# Mutating an antibody against a DUF4286 family protein

An arginine on a helix, with a glutamate beside it and several lysines close by, marks the site studied here on a DUF4286 family protein from Nonomuraea. The binder is an antibody Fv. All structures and binding changes come from a model's assessment of each interface, computed rather than measured.

Target: MTKRPGVMVAMFDIPDSLDEEFNTWYEEEHIPEKIGRVPGFLSARRYKALDGRPNYLCIYELEDVSVVDNPDYQQNYRNGTVTTERMKAKAKTFYRNVYVQIHEAANGLPLPE

Starting antibody: VH: EVQLVQSGAEVKKPGESLKISCKGSGYTFTDDWMHWVRQAPGQRLEWMGSIFVYSGDPAYNQKFKDRFVFSLDTSVSTAYLQISSLKAEDTAVYYCARNDGVALDYWGQGTTVTVSS VL: DIQMTQSPSSVSASVGDRVTITCSASQGINNYLNWYQQKPGKAPKLLIYHASYLESGVPSRFSGSGSGTDFTLTISSLQPEDFATYYCQYFGPERSTFGGGTKLEIK

Numbering is sequential along each chain. Antibody residues carry VH or VL, and all others belong to the target. Each mutant is built on and compared with the template, the best design so far.

## VH D100Q

Problem: VH Asp100, in CDR-H3, makes a salt bridge and a backbone hydrogen bond with Arg86. Does D100Q reduce predicted affinity?

Solution: Yes, it reduces it. No reliable pose emerges, but glutamine is neutral, so losing the charge pair is a likely cause.

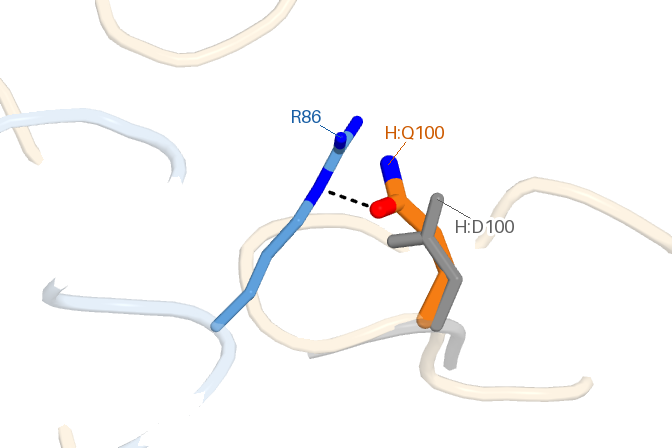
VH D100Q beside Arg86, with the old side chain gray, the new one orange and the target's residues blue. The close-ups each come from a single predicted structure, whose polar contacts are dashed; the text counts only contacts that most of the models share.

## VH D31N, VH V102K and VL N30H

Problem: VH Asp31 hydrogen-bonds to Ser17 and rests against Leu18, VH Val102 lies against Glu85 and Arg86, and VL Asn30 grazes Arg78 and Asn79. Is this mutant a stronger or weaker candidate?

Solution: Weaker, the prediction suggests, and its placement is uncertain. Arg86 might repel the new lysine, but the three effects cannot be separated.

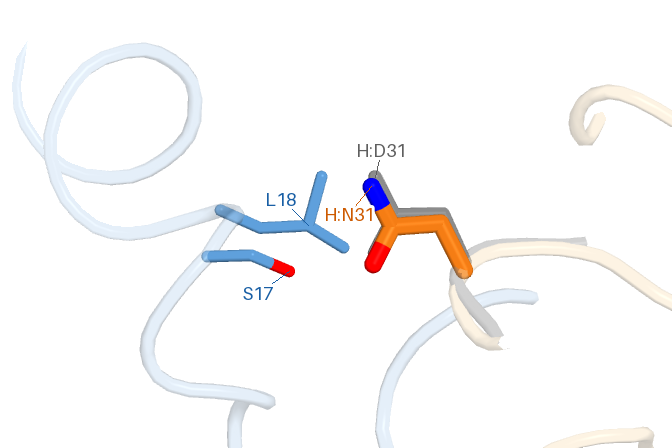
VH D31N, overlaid on the template's pose, with Ser17 and Leu18.

## VH T30I

Problem: VH Thr30, in CDR-H1, has no lasting contact with the target. Can I order T30I without worrying about losing binding?

Solution: Yes, going by the prediction: binding should improve, and this becomes the template. Isoleucine only brushes Ser17, while VH Tyr54 gains packing against Asp13 and Ile14. The benefit may be indirect, through settling the neighbouring loop.

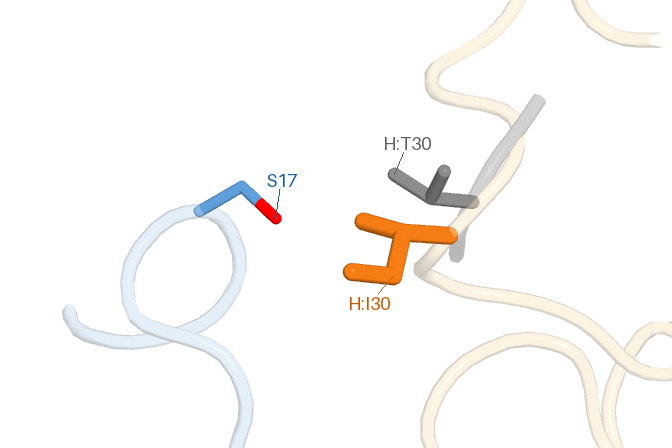
VH T30I with Ser17.

## VH D100Y and VL Y49A

Problem: VH Asp100 pairs with Arg86, and the framework residue VL Tyr49 leans on Val82. Would these mutations tighten or loosen the grip?

Solution: Loosen it greatly, in the model, leaving no dependable pose. Losing the acid, the aromatic cover for Val82, or both could be responsible.

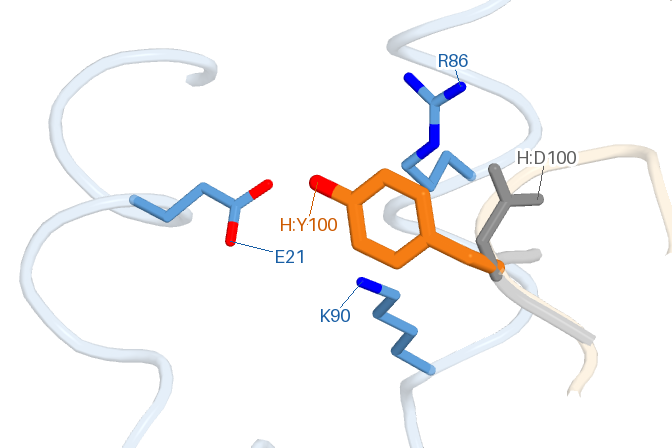
VH D100Y, overlaid on the template's pose, with Glu21, Arg86 and Lys90.

## VH F52W

Problem: VH Phe52, in CDR-H2, lies along Lys90, Ala91 and Lys92. Does F52W reduce affinity?

Solution: Yes, predicted affinity falls. The new contacts are unresolved; perhaps the larger ring fits poorly with the rest of this template.

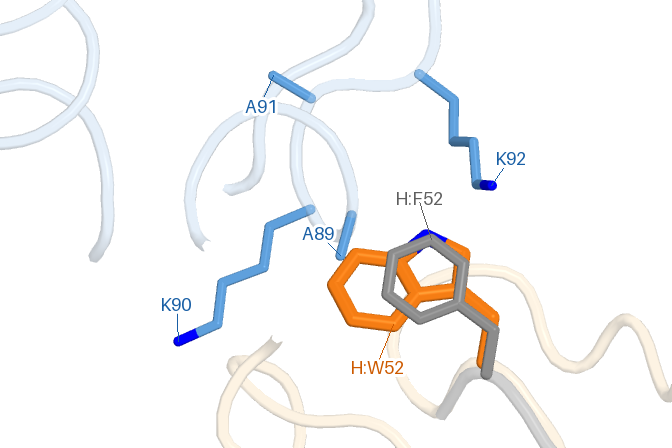
VH F52W with Ala89, Lys90, Ala91 and Lys92.

## VH G101V

Problem: VH Gly101, in CDR-H3, skims Glu85, Arg86 and Ala89. Would G101V be a stronger or weaker candidate?

Solution: Much weaker, by prediction, with no settled placement. Valine may crowd the target's helix or prevent a backbone shape that glycine allows.

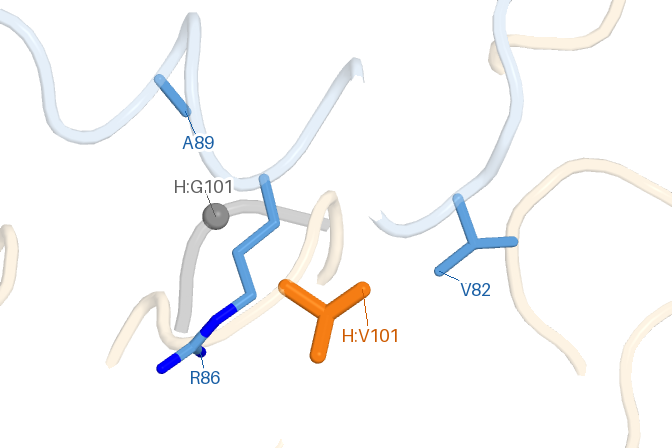
VH G101V with Val82, Arg86 and Ala89.

## VH Y54F, VH S55R and VL Y49A

Problem: VH Tyr54 hydrogen-bonds to Asp13 and Arg53 and nestles against Asp13, Ile14, Pro15 and Lys92. VH Ser55 touches Lys92, and VL Tyr49 touches Val82. Can I order this mutant without risking binding?

Solution: No, binding is expected to drop sharply, and the pose is unclear. The missing hydroxyl, a positive charge near Lys92 and lost packing at Val82 are all plausible causes.

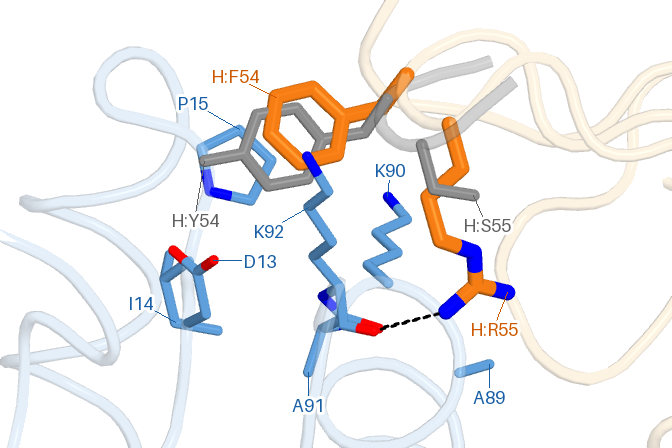
VH Y54F and VH S55R with Asp13 to Pro15 and Ala89 to Lys92.

## VH D31N

Problem: VH Asp31, in CDR-H1, hydrogen-bonds to Ser17 and touches Leu18. Would D31N alone tighten or loosen the grip?

Solution: Tighten it, the model predicts, and the mutation is kept. Asparagine preserves both contacts and adds packing against Ser17, while VH Tyr54 gains a hydrogen bond to the Ile14 backbone. A neutral amide may suit this uncharged pair better. The earlier loss with D31N probably reflects its companion mutations, although the template also differs.

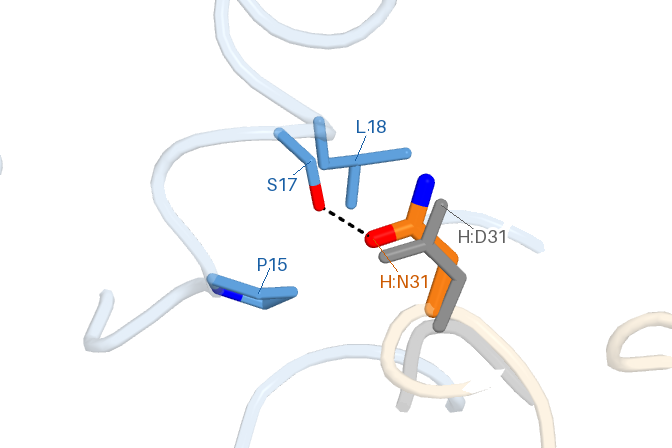
VH D31N with Pro15, Ser17 and Leu18.

## VH N31D, VH F52W and VL N30D

Problem: VH Asn31 meets Ser17 and Leu18, VH Phe52 spans Lys90 to Lys92, and VL Asn30 has no consistent partner. Do these mutations reduce affinity?

Solution: Yes, predicted affinity falls steeply. With no trustworthy pose the cause stays open, though undoing the favourable amide probably contributes.

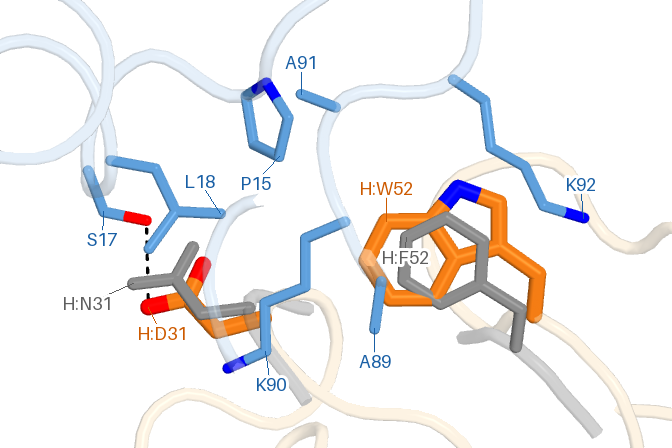
VH N31D and VH F52W with Pro15, Ser17, Leu18 and Ala89 to Lys92.

## VH D100W

Problem: VH Asp100 still forms its salt bridge with Arg86. Is D100W a stronger or weaker candidate?

Solution: Far weaker, as modelled, and its contacts are uncertain. Glutamine and tryptophan both remove the charge, which suggests the acid matters; bulk may add a further penalty.

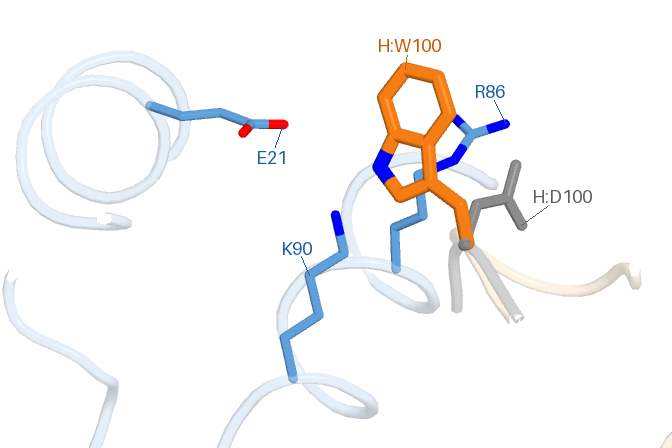
VH D100W, overlaid on the template's pose, with Glu21, Arg86 and Lys90.

## VH N31D and VL Y53K

Problem: VH Asn31 engages Ser17 and Leu18, while VL Tyr53, in CDR-L2, rests on Val82. Can I order this pair without fear of losing binding?

Solution: No, predicted binding drops heavily, and no clear pose results. The restored acid may hurt, and lysine may cover Val82 less well than a ring does.

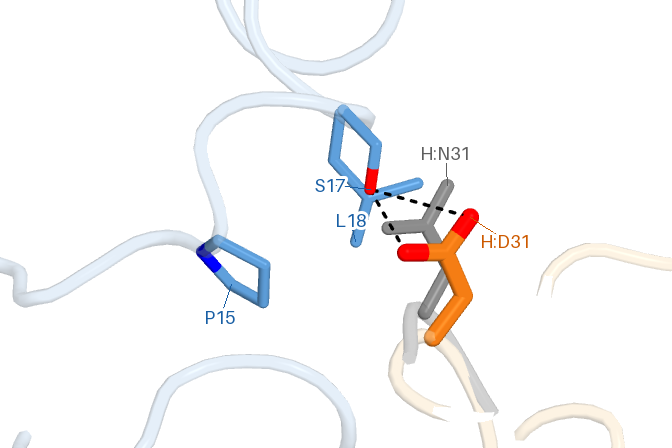
VH N31D with Pro15, Ser17 and Leu18.

## VH Y54E

Problem: VH Tyr54, in CDR-H2, fits against Asp13 to Pro15 and Lys92, hydrogen-bonding to Asp13, Arg53 and the Ile14 backbone. Would Y54E tighten or loosen the grip?

Solution: Loosen it greatly, by prediction, with the placement left in doubt. Glutamate probably sacrifices the ring's broad packing and may be repelled by Asp13.

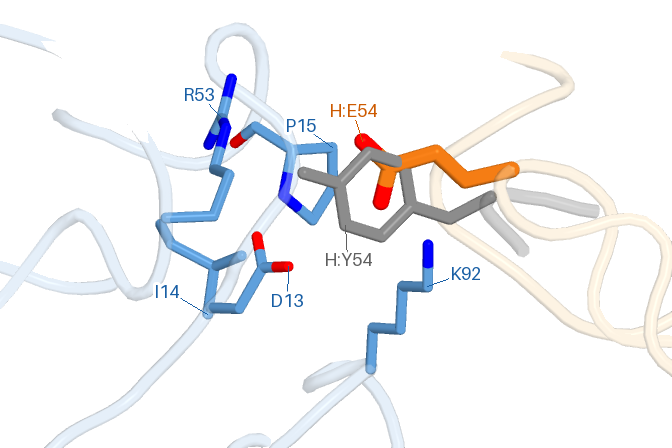
VH Y54E, overlaid on the template's pose, with Asp13 to Pro15, Arg53 and Lys92.

## VH F52W, VH V102P and VL Y53R

Problem: VH Phe52 lies along Lys90 to Lys92, VH Val102 touches Val82, Glu85 and Arg86, and VL Tyr53 covers Val82. Does this combination reduce affinity?

Solution: No, it raises predicted affinity, and all three mutations enter the template. The pose shifts. VH Trp52 now lies against Asp13, Ile14, Pro15 and Lys92 and hydrogen-bonds to the Lys90 backbone. VH Pro102 meets Glu85 and Ala89, while VL Arg53 keeps Val82 and hydrogen-bonds to the Gly80 backbone. VH Trp33 gains contacts with Lys90 and Lys92, but VH Tyr54 loses Asp13 and its bond to Ile14.

Since F52W alone is unfavourable on an earlier template, the larger ring may need this shifted pose. No single mutation can take the credit.

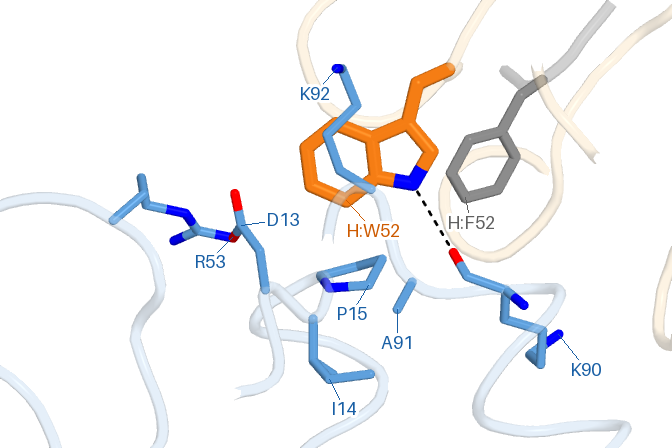
VH F52W with Asp13 to Pro15, Arg53 and Lys90 to Lys92.

## VH W52D, VH Y54D and VH D100S

Problem: VH Trp52 reaches from Asp13 to Lys92, VH Tyr54 now contacts Pro15 and Asp16, and VH Asp100 pairs with both Arg86 and Lys90. Is this mutant a stronger or weaker candidate?

Solution: Far weaker, the model suggests, with no convincing pose. Stripping two rings and the salt bridges probably costs too much, and Asp13 and Asp16 may repel the new acids.

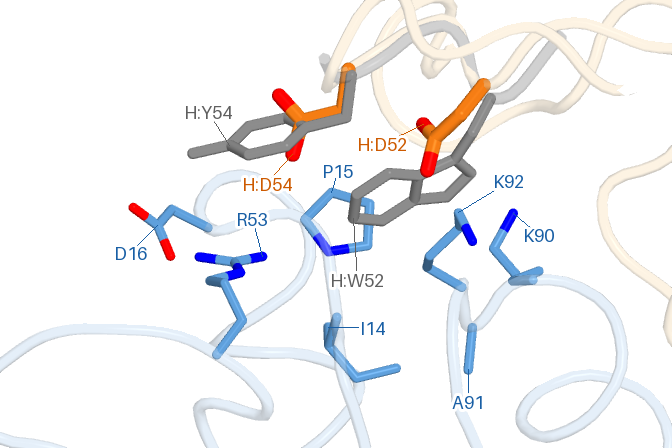
VH W52D and VH Y54D, overlaid on the template's pose, with Ile14 to Asp16, Arg53 and Lys90 to Lys92.

## VL N31L and VL P93Q

Problem: VL Asn31, in CDR-L1, just reaches Asn79, and VL Pro93, in CDR-L3, grazes Ala89. Can I order these mutations without worrying about binding?

Solution: Yes, binding is predicted to improve, and both are kept. VL Leu31 settles against Asn79. VL Gln93 rests on Ala89 and hydrogen-bonds to the backbones of Lys88 and Ala91. VL Asn30 gains a hydrogen bond to the Arg78 backbone, and VL His50 gains one to Asn79. The pair seems to turn glancing contacts into firm ones, though their shares are unknown.

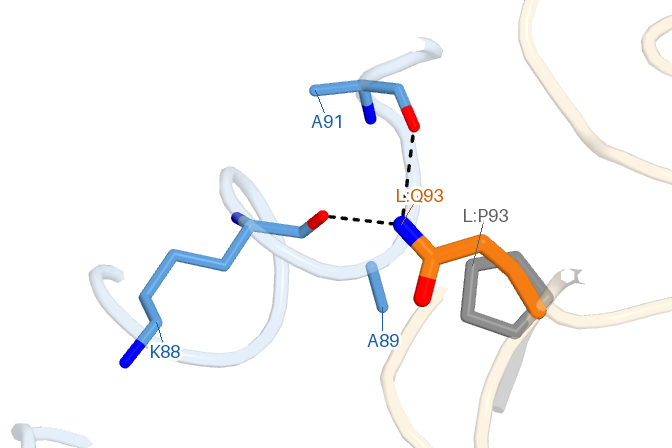
VL P93Q with Lys88, Ala89 and Ala91.

## The resulting design

The best design carries VH T30I, D31N, F52W and V102P with VL N31L, Y53R and P93Q. Its predicted binding is far better than the starting antibody's, and its interface is modelled with confidence.

Final antibody: VH: EVQLVQSGAEVKKPGESLKISCKGSGYTFINDWMHWVRQAPGQRLEWMGSIWVYSGDPAYNQKFKDRFVFSLDTSVSTAYLQISSLKAEDTAVYYCARNDGPALDYWGQGTTVTVSS VL: DIQMTQSPSSVSASVGDRVTITCSASQGINLYLNWYQQKPGKAPKLLIYHASRLESGVPSRFSGSGSGTDFTLTISSLQPEDFATYYCQYFGQERSTFGGGTKLEIK

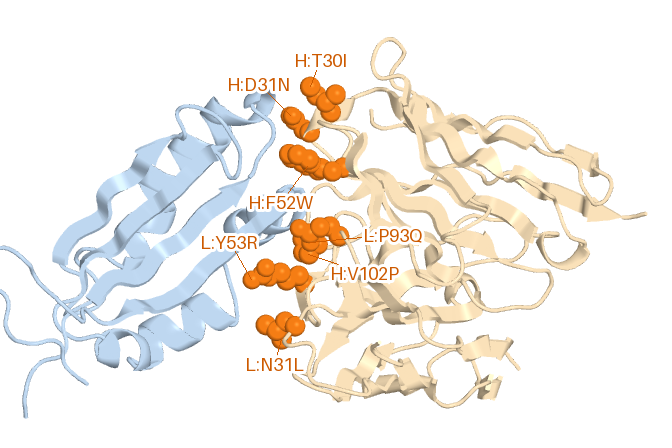
The final complex, with the target pale blue, the antibody pale orange and side chains that differ from the start as orange spheres.

## What this target wants

The predictions favour an acid at VH 100 facing Arg86 and Lys90, with VH Asp32 also pairing with Lys90 and glycine at VH 101 beside the helix. They favour aromatics at VH 52 and 54 which, with VH Trp33, cover Asp13 to Asp16 and Lys90 to Lys92. Near Ser17, they prefer isoleucine at VH 30 and a neutral amide at VH 31.

Other preferences are supported only as sets: VH Trp52 with VH Pro102 and VL Arg53, and VL Leu31 with VL Gln93. Both sets combine packing with hydrogen bonds to the target's backbone.

The predictions discourage neutralising VH 100, enlarging VH 101 and replacing the CDR-H2 rings with acids. Trimming VL Tyr49 is also suspect, though it is never tested alone.